The starting design was a nanobody set against acyl carrier protein from Ruminococcus. A structure prediction model supplied every pose and binding outcome described here, and nothing was measured in an assay.

Target sequence: MNNAIADQIKKMLVENLRIPENILTYDSELFGDEIGLDSIDSIEIVAGIDTLFGIDMTGADREHFQSIRALTEYVESKQG

Starting nanobody: QVQLVESGGGSVQPGESLRLSCQASGRLSSFSRVAWYRQAPGKQRELVARISSWGRTDYGDSAWGRFTISRDNTRNTVYLQMTSLNVEDTAVYYCNGAKVAPGSIFADVEYWGRGTQVTVSS

Modelled complex:
Amino acid sequence: MNNAIADQIKKMLVENLRIPENILTYDSELFGDEIGLDSIDSIEIVAGIDTLFGIDMTGADREHFQSIRALTEYVESKQG
Amino acid sequence: QVQLVESGGGSVQPGESLRLSCQASGRLSSFSRVAWYRQAPGKQRELVARISSWGRTDYGDSAWGRFTISRDNTRNTVYLQMTSLNVEDTAVYYCNGAKVAPGSIFADVEYWGRGTQVTVSS
């Protein structure tokens, strides 16, 4: 996993969704009981990834949204 | 089955305060967000305030600066503290809870209360 990409995604989540930085790790479950994001937040994530990396995540499988690590690996797979 | 029950509505004079409560029959912590909406006669239902499971709050234009949403998972309740009420705040106030659907992170399952009437008149 590219840590620079992961840190950009983390910063985006903290700034755009106002998630406290201290509860958010690379492996935190974004849509489980740990963080608890919903469909409004999913739309924000798609928009944020597009802004940061020019990558369209609409239609990506839900597994790619489950954590910062999953998002990062998806972004890496599309930057080739 | 999950039910949301609003309370705390009533009649008050302009400038007064009210606190609305929304109590969940299941665990409040299972909702990704809880919100208050309102509908005045002849108007569309509008967002008043929303609180996420991590504490992010968002307010509708008509409520900003006067209303505060908070949640108490121990009491299984979400509150709307309303201050400086005016006649234009007269409406039925609805509690709404949402959680992400099991099959898609782009879809929610929503639950609605029956509403509580707030009337502001002199």

Residues are numbered sequentially along each chain, not by an antibody scheme. In CDR1, Ser32 hydrogen-bonded to the target's backbone at Gly36 and Leu37, and Arg33 formed a salt bridge with target Asp38. In CDR2, Trp54 lay against target Ile19, Pro20 and Leu37, while Asp58 paired with target Arg18. CDR3 placed Ile105 and Phe106 between the target helices bearing Ser42 and Phe65. Each round made substitutions in the parent, the best binder so far, and was compared with it.

Round 1 combined S32R and P102W, following which the binder was predicted to bind less tightly than the parent. Ser32 had bonded to the target's backbone beside Asp38, and the backbone of Pro102 to target Arg62. The variant could not be placed reliably, so it had no contacts to compare. Either larger side chain may have crowded the interface.

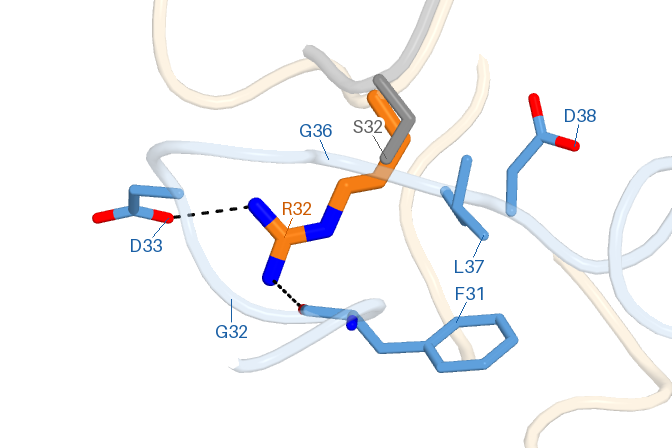
S32R is shown near target Gly36, Leu37 and Asp38, with the old side chain gray, the new one orange and target residues blue. In every panel, a dashed line is a polar contact in that particular model; some don't hold up in repeat predictions, and the text doesn't count them.

The binder bearing F106R, in round 2, was predicted to stick about as well as the parent. Phe106 had rested against target Ser42, Val46 and Phe65, whereas arginine hydrogen-bonded to the backbone of target Met57, Thr58 and Ala60. The backbone bond to target Arg62 also passed from Pro102 to Gly103. Polar bonds apparently made up for the lost aromatic packing, and the parent was retained.

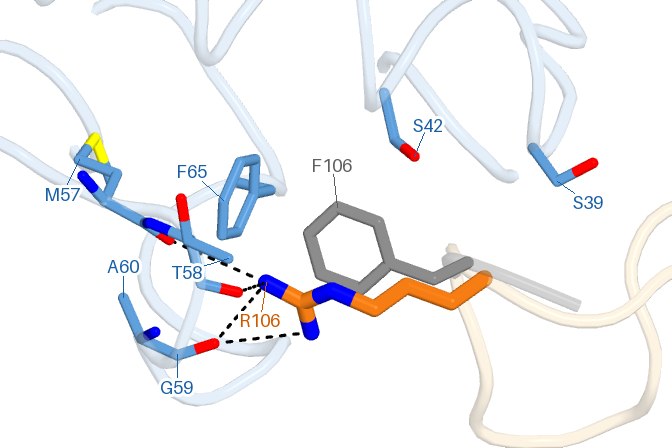
F106R is shown with target Ser42, Phe65 and the loop from Met57 to Ala60.

Against the target, round 3's S53R and G103E form was predicted to perform far better than the parent. Ser53 had bonded to the backbone of target Ile35, while Arg53 reached that of Asp33 and Glu34, an acidic stretch that should suit a positive side chain. Glu103, like the glycine before it, only grazed target Arg62. Binder Trp54 exchanged its contact with target Leu37 for packing against Arg18 and Ile23, binder Arg50 met target Ile40, and binder Arg56 no longer crowded the like charge of target Arg18. The changes clustered in CDR2, although neither substitution was tested alone. This became the parent.

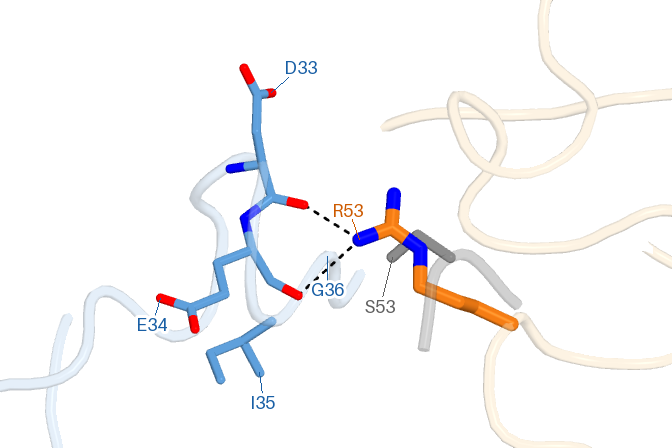
S53R is shown beside target Asp33, Glu34, Ile35 and Gly36.

Following R33T and S104G in round 4, predicted binding was far weaker. Threonine offered target Asp38 a hydrogen bond in place of Arg33's salt bridge and lost the contact with target Ile40. Position 104 skimmed target Arg62 as either residue, and Glu103 gained a backbone bond to it. The missing charge pair seemed the likelier cause, though glycine may also have loosened CDR3.

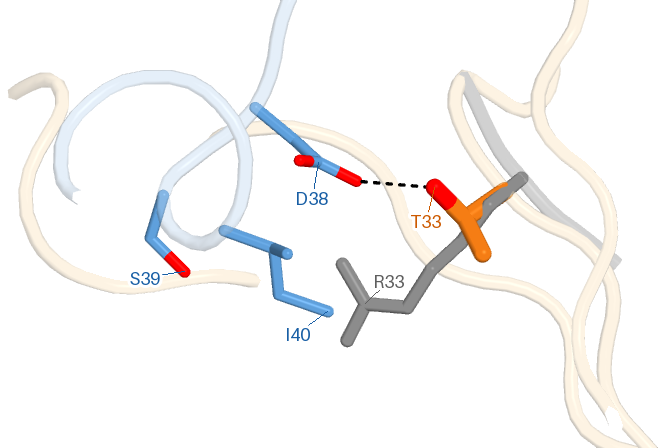
R33T is shown with target Asp38, Ser39 and Ile40.

In round 5, the binder bearing R33K and F106L was expected to stick far worse than the parent. Lysine kept the salt bridge to target Asp38 and the contact with Ile40, and even paired with Asp41. Leu106 only brushed target Ser39 and Ser42, giving up phenylalanine's packing against Phe65, and binder Arg56 lost contact with target Glu44. Retaining a positive charge at position 33 was not enough in this combination.

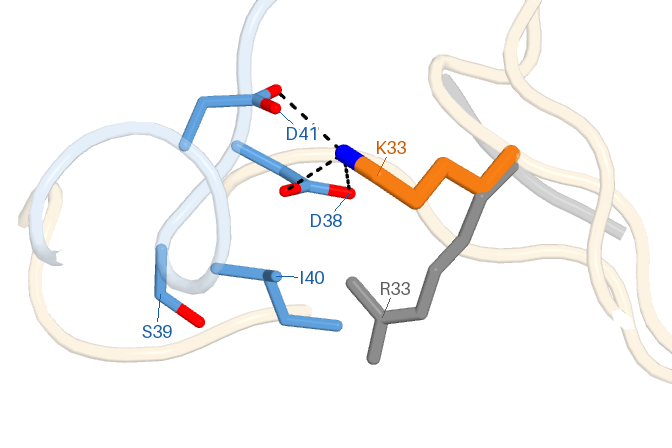
R33K is shown among target Asp38, Ser39, Ile40 and Asp41.

The F106D form of round 6 performed worse than the parent in the prediction. Phenylalanine had covered target Ser42 and Phe65, but aspartate made only glancing contact with Ser39 and Ser42. Short and negative, it could presumably supply neither the ring's packing nor arginine's bonds to the backbone.

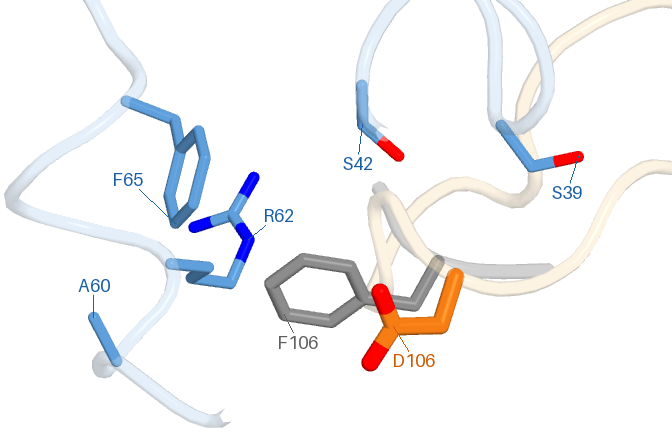
F106D is shown near target Ser39, Ser42 and Phe65.

Following I105V and F106L in round 7, the binder was predicted to bind less tightly. Val105 kept isoleucine's contacts with target Phe31, Arg62 and Phe65, and had a backbone bond to Ser42, but no longer packed against that serine. Leu106 again fell short of target Phe65. Together, the smaller side chains probably filled the space between the helices less well.

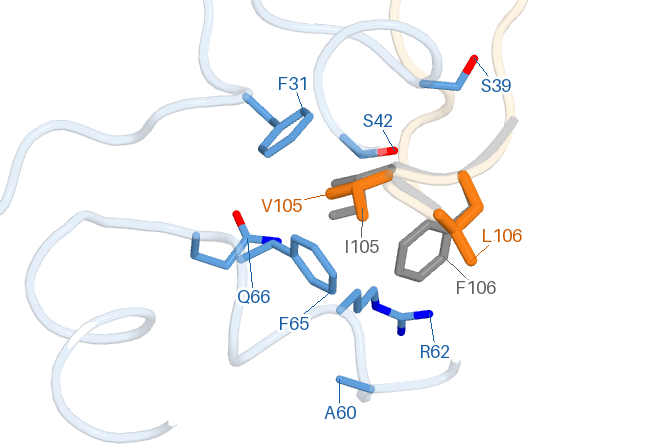
I105V and F106L are shown with target Phe31, Ser42, Arg62 and Phe65.

Round 8's binder, bearing R50A in CDR2, was computed to stick worse than the parent. Arg50 had leaned on target Ile40, whereas alanine made no lasting contact, and binder Arg56 also came away from target Glu44. Arginine's long aliphatic stem likely served as a packing surface here.

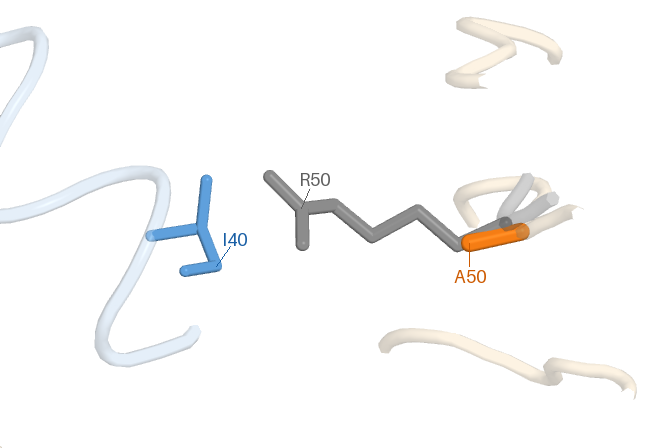
R50A is shown beside target Ile40.

Against the target, the R33K and A107L form of round 9 was predicted to perform far worse. In the parent, Arg33 had engaged target Asp38 and Ile40, while Ala107 lay at the fringe of target Ser39. No dependable pose emerged for the variant. Both lysine variants had now fared badly, casting suspicion on R33K, although each carried a second substitution.

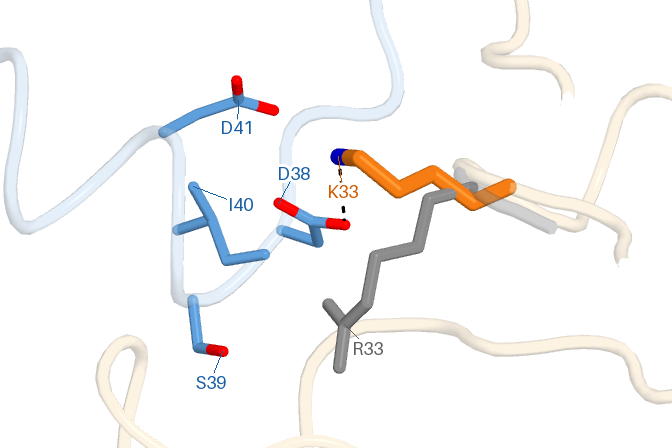
R33K is shown with target Asp38, Ile40 and Asp41.

Following R53P in round 10, predicted binding fell sharply. Proline, which cannot donate a hydrogen bond, lost Arg53's hold on the backbone of target Asp33 and Glu34 and only skirted Ile35 and Gly36. Binder Trp54 slid back toward target Leu37, and binder Arg33 and Arg50 both left target Ile40. This partial reversal of round 3 suggested that Arg53 helped set the pose, though proline may also have distorted CDR2.

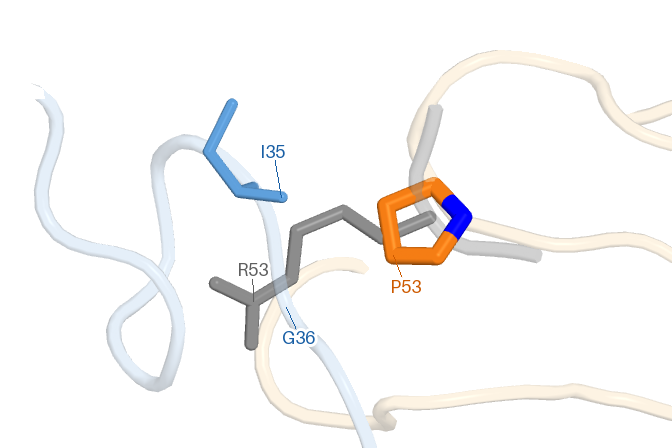
R53P is shown near target Ile35 and Gly36, with the old binder laid onto the new pose.

The binder bearing S104L and F106W, in round 11, was predicted to stick worse than the parent. Leu104 stayed as marginal to target Arg62 as serine had been, and tryptophan met target Ser42 and Phe65 just as phenylalanine had. Glu103 even gained a backbone bond to target Arg62, so the contacts did not explain the decline.

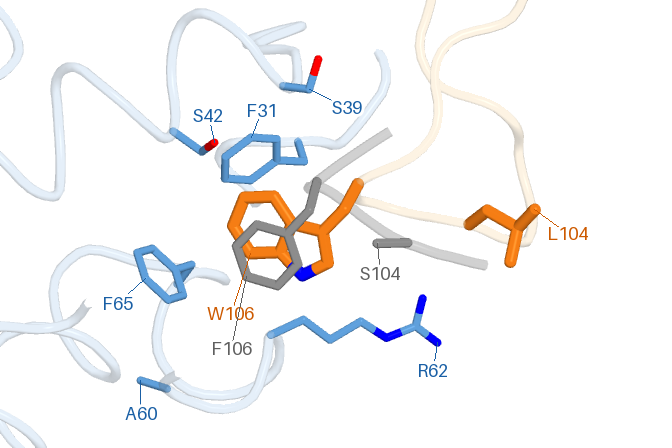
F106W and S104L are shown with target Ser42, Arg62 and Phe65.

Round 12's V100G form was predicted to perform better against the target. Val100 had pressed against target Phe31 and Asp38, which glycine scarcely reached. However, binder Pro102 now settled against target Phe31 and Gly32 and made a backbone bond to target Gln66. Removing the branched side chain probably gave CDR3 the room or flexibility to seat itself better. This became the parent.

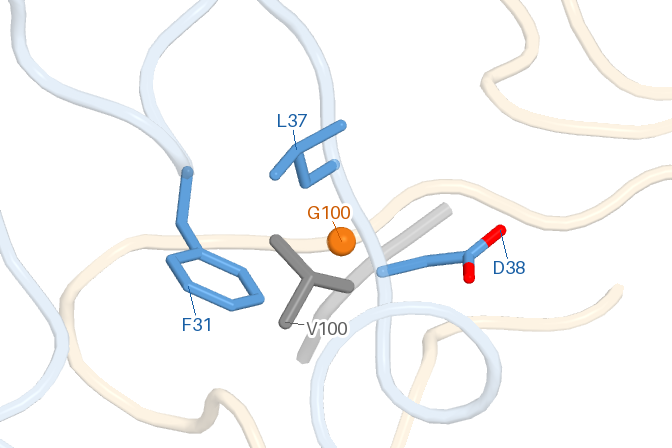
V100G is shown with target Phe31, Leu37 and Asp38.

Following F31L and F106R in round 13, the binder was expected to bind more tightly. The binder's own position 31, in CDR1, had no stable target contact as phenylalanine or leucine. Arg106 traded packing against target Ser42, Arg62 and Phe65 for hydrogen bonds to the backbone of Thr58 and Ala60, and Ile105 gained a backbone bond to target Ser42. F106R alone had been neutral in an earlier parent, so the source of the gain was unclear. Both substitutions were carried forward.

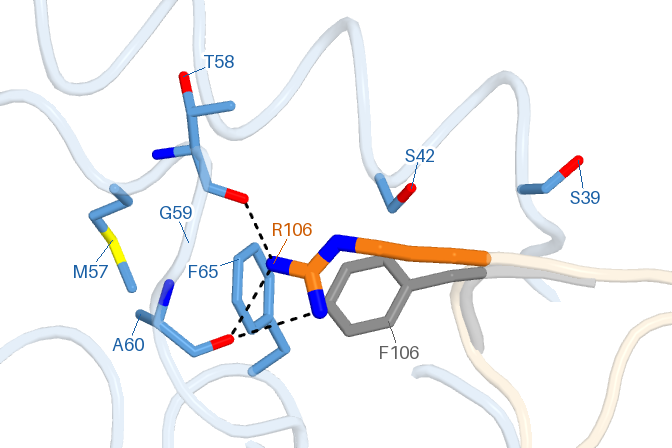
F106R is shown with target Ser42, Thr58, Ala60 and Phe65.

In round 14, the binder bearing R33V was predicted to stick far worse than the parent. Valine has neither the charge for Arg33's salt bridge to target Asp38 nor the length of the stem that had met Ile40, and the model found no convincing placement for the complex. As a lone substitution, this pointed directly to Arg33 as an anchor.

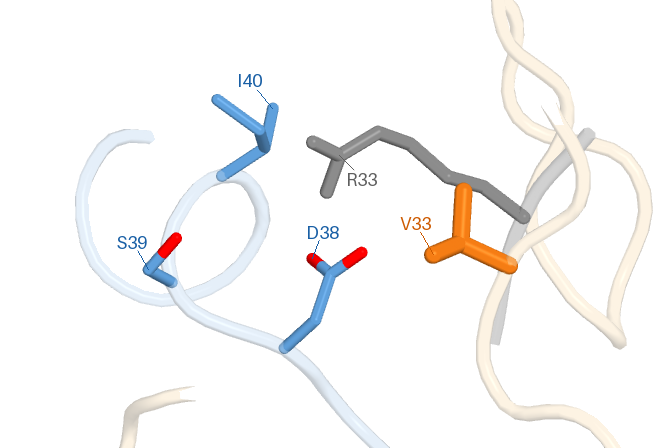
R33V is shown near target Asp38, Ser39 and Ile40.

Against the target, the R33N form of round 15 also performed far worse in the prediction. Asparagine hydrogen-bonded to target Asp38, but the salt bridge and the Ile40 contact disappeared. Binder Ser32 found new bonds to target Gly36 and Asp41, while Pro102 lost target Phe31 and Gln66. With the lysine results, this suggested that the site favored arginine's particular reach and flat, charged guanidinium group.

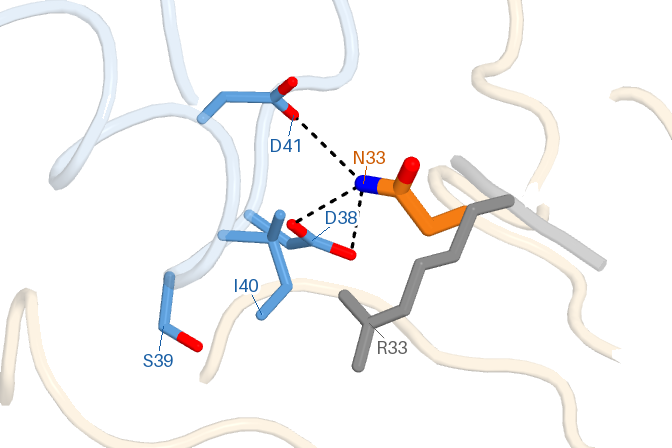
R33N is shown among target Asp38, Ile40 and Asp41.

Following W54D and G100I in round 16, the binder was predicted to bind far less tightly. Trp54 had nestled among target Arg18, Ile19, Pro20, Ile23 and Ile35, and Gly100 had lightly touched target Phe31, Leu37 and Asp38. The variant's pose was too uncertain to read. Aspartate would suit that largely nonpolar patch poorly, and isoleucine restored the branched bulk removed in round 12, so either could have been responsible.

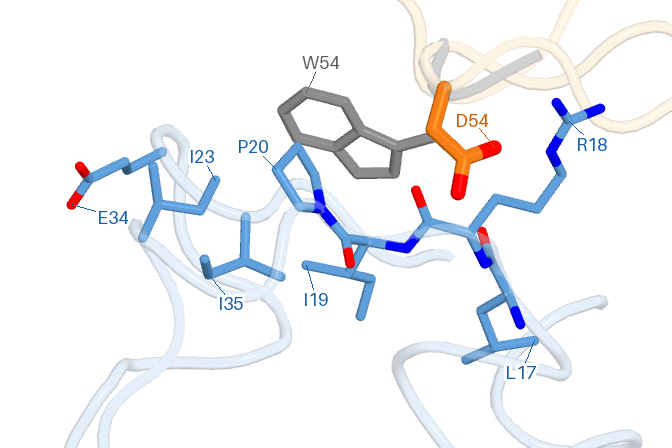
W54D is shown near target Arg18, Ile19, Pro20, Ile23 and Ile35, with the variant laid onto the earlier design's pose.

The binder bearing E103D, in round 17, was expected to stick about as well as the parent. Glu103 had bonded to target Arg62 through its backbone, whereas aspartate formed a salt bridge with it. Ile105 gained packing against target Ser42, but Pro102 lost target Phe31 and Gln66, and binder Asp108 no longer rested against target Asp38. Gains and losses appeared to cancel, and the parent was kept.

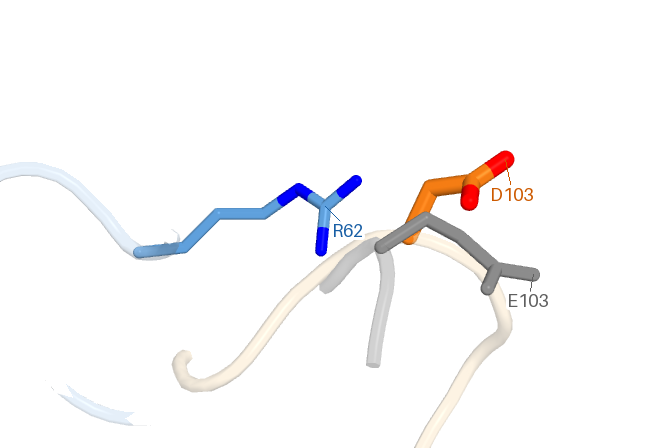
E103D is shown beside target Arg62.

Round 18's R56A and I105K form was predicted to perform worse against the target. Alanine gave up Arg56's salt bridge to target Glu44 and most of its contact with Arg18. Lys105 abandoned isoleucine's place against target Phe31 and Phe65 and hardly met Arg62, plausibly because a positive charge fits badly between aromatic rings and an arginine. Binder Arg106 also lost its backbone bonds, and Pro102 left target Phe31. The cost could not be divided between the substitutions.

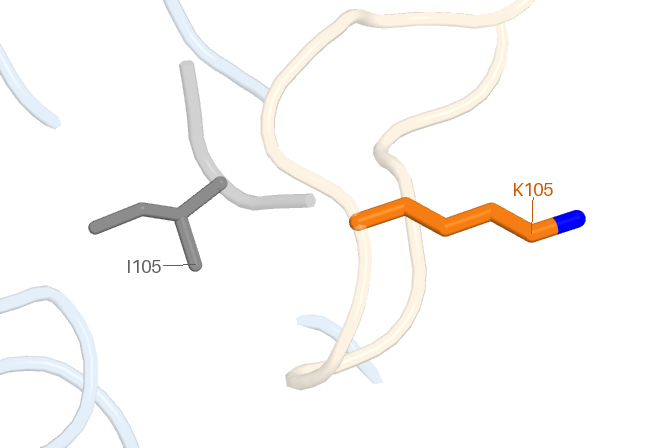
I105K is shown with the old binder laid onto the new pose and no target residue close enough to be drawn.

Following R106F in round 19, the binder was predicted to bind about as tightly as the parent, which was retained. Phenylalanine gave up the bonds to target Thr58 and Ala60 and returned to Ser42, Arg62 and Phe65, while Ile105 lost its backbone bond to target Ser42. The two residues again looked interchangeable. This hinted that F31L had contributed to round 13's gain, though no direct contact accounted for it.

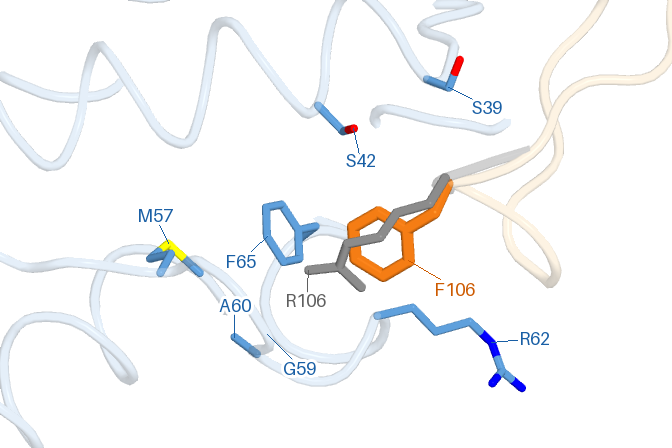
R106F is shown with target Ser42, Ala60, Arg62 and Phe65.

The best design overall came from round 13 and carried F31L, S53R, V100G, G103E and F106R. It was predicted to bind far better than the starting nanobody, with a confidently modelled interface.

Final nanobody: QVQLVESGGGSVQPGESLRLSCQASGRLSSLSRVAWYRQAPGKQRELVARISRWGRTDYGDSAWGRFTISRDNTRNTVYLQMTSLNVEDTAVYYCNGAKGAPESIRADVEYWGRGTQVTVSS

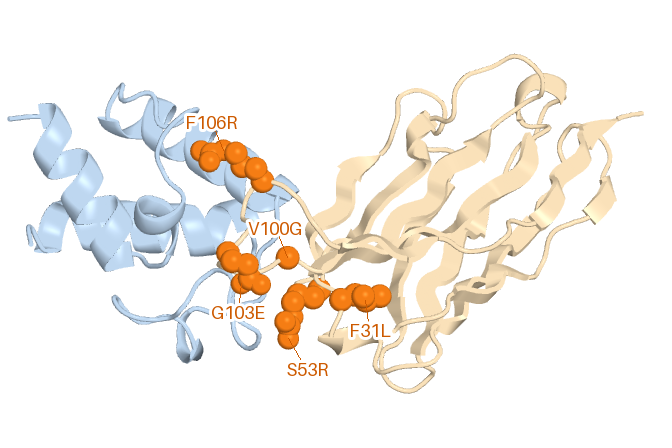
The whole final complex is shown with the target pale blue, the binder pale orange and the side chains that differ from the start as orange spheres.

Taken together, the predictions favored arginines along the target's acidic face: binder Arg33 at target Asp38, Arg53 at the backbone around Asp33, and Arg50 against Ile40. Arg33 was the clearest requirement, since every variant replacing it fared far worse, including those with lysine. The models also favored keeping binder Arg56 at target Glu44, Trp54 on the nonpolar patch around target Ile19 and Pro20, and Ile105 against target Phe31 and Phe65, although these were only changed alongside other positions.

In CDR3, the predictions preferred glycine at 100, which seemed to let Pro102 reach the target. They accepted either acidic residue at 103, and either phenylalanine for packing or arginine for backbone bonds at 106. They argued against proline at 53, alanine at 50 and aspartate at 106 and, less directly, against leucine at 106 or a charge in place of the nonpolar side chains at 54 and 105.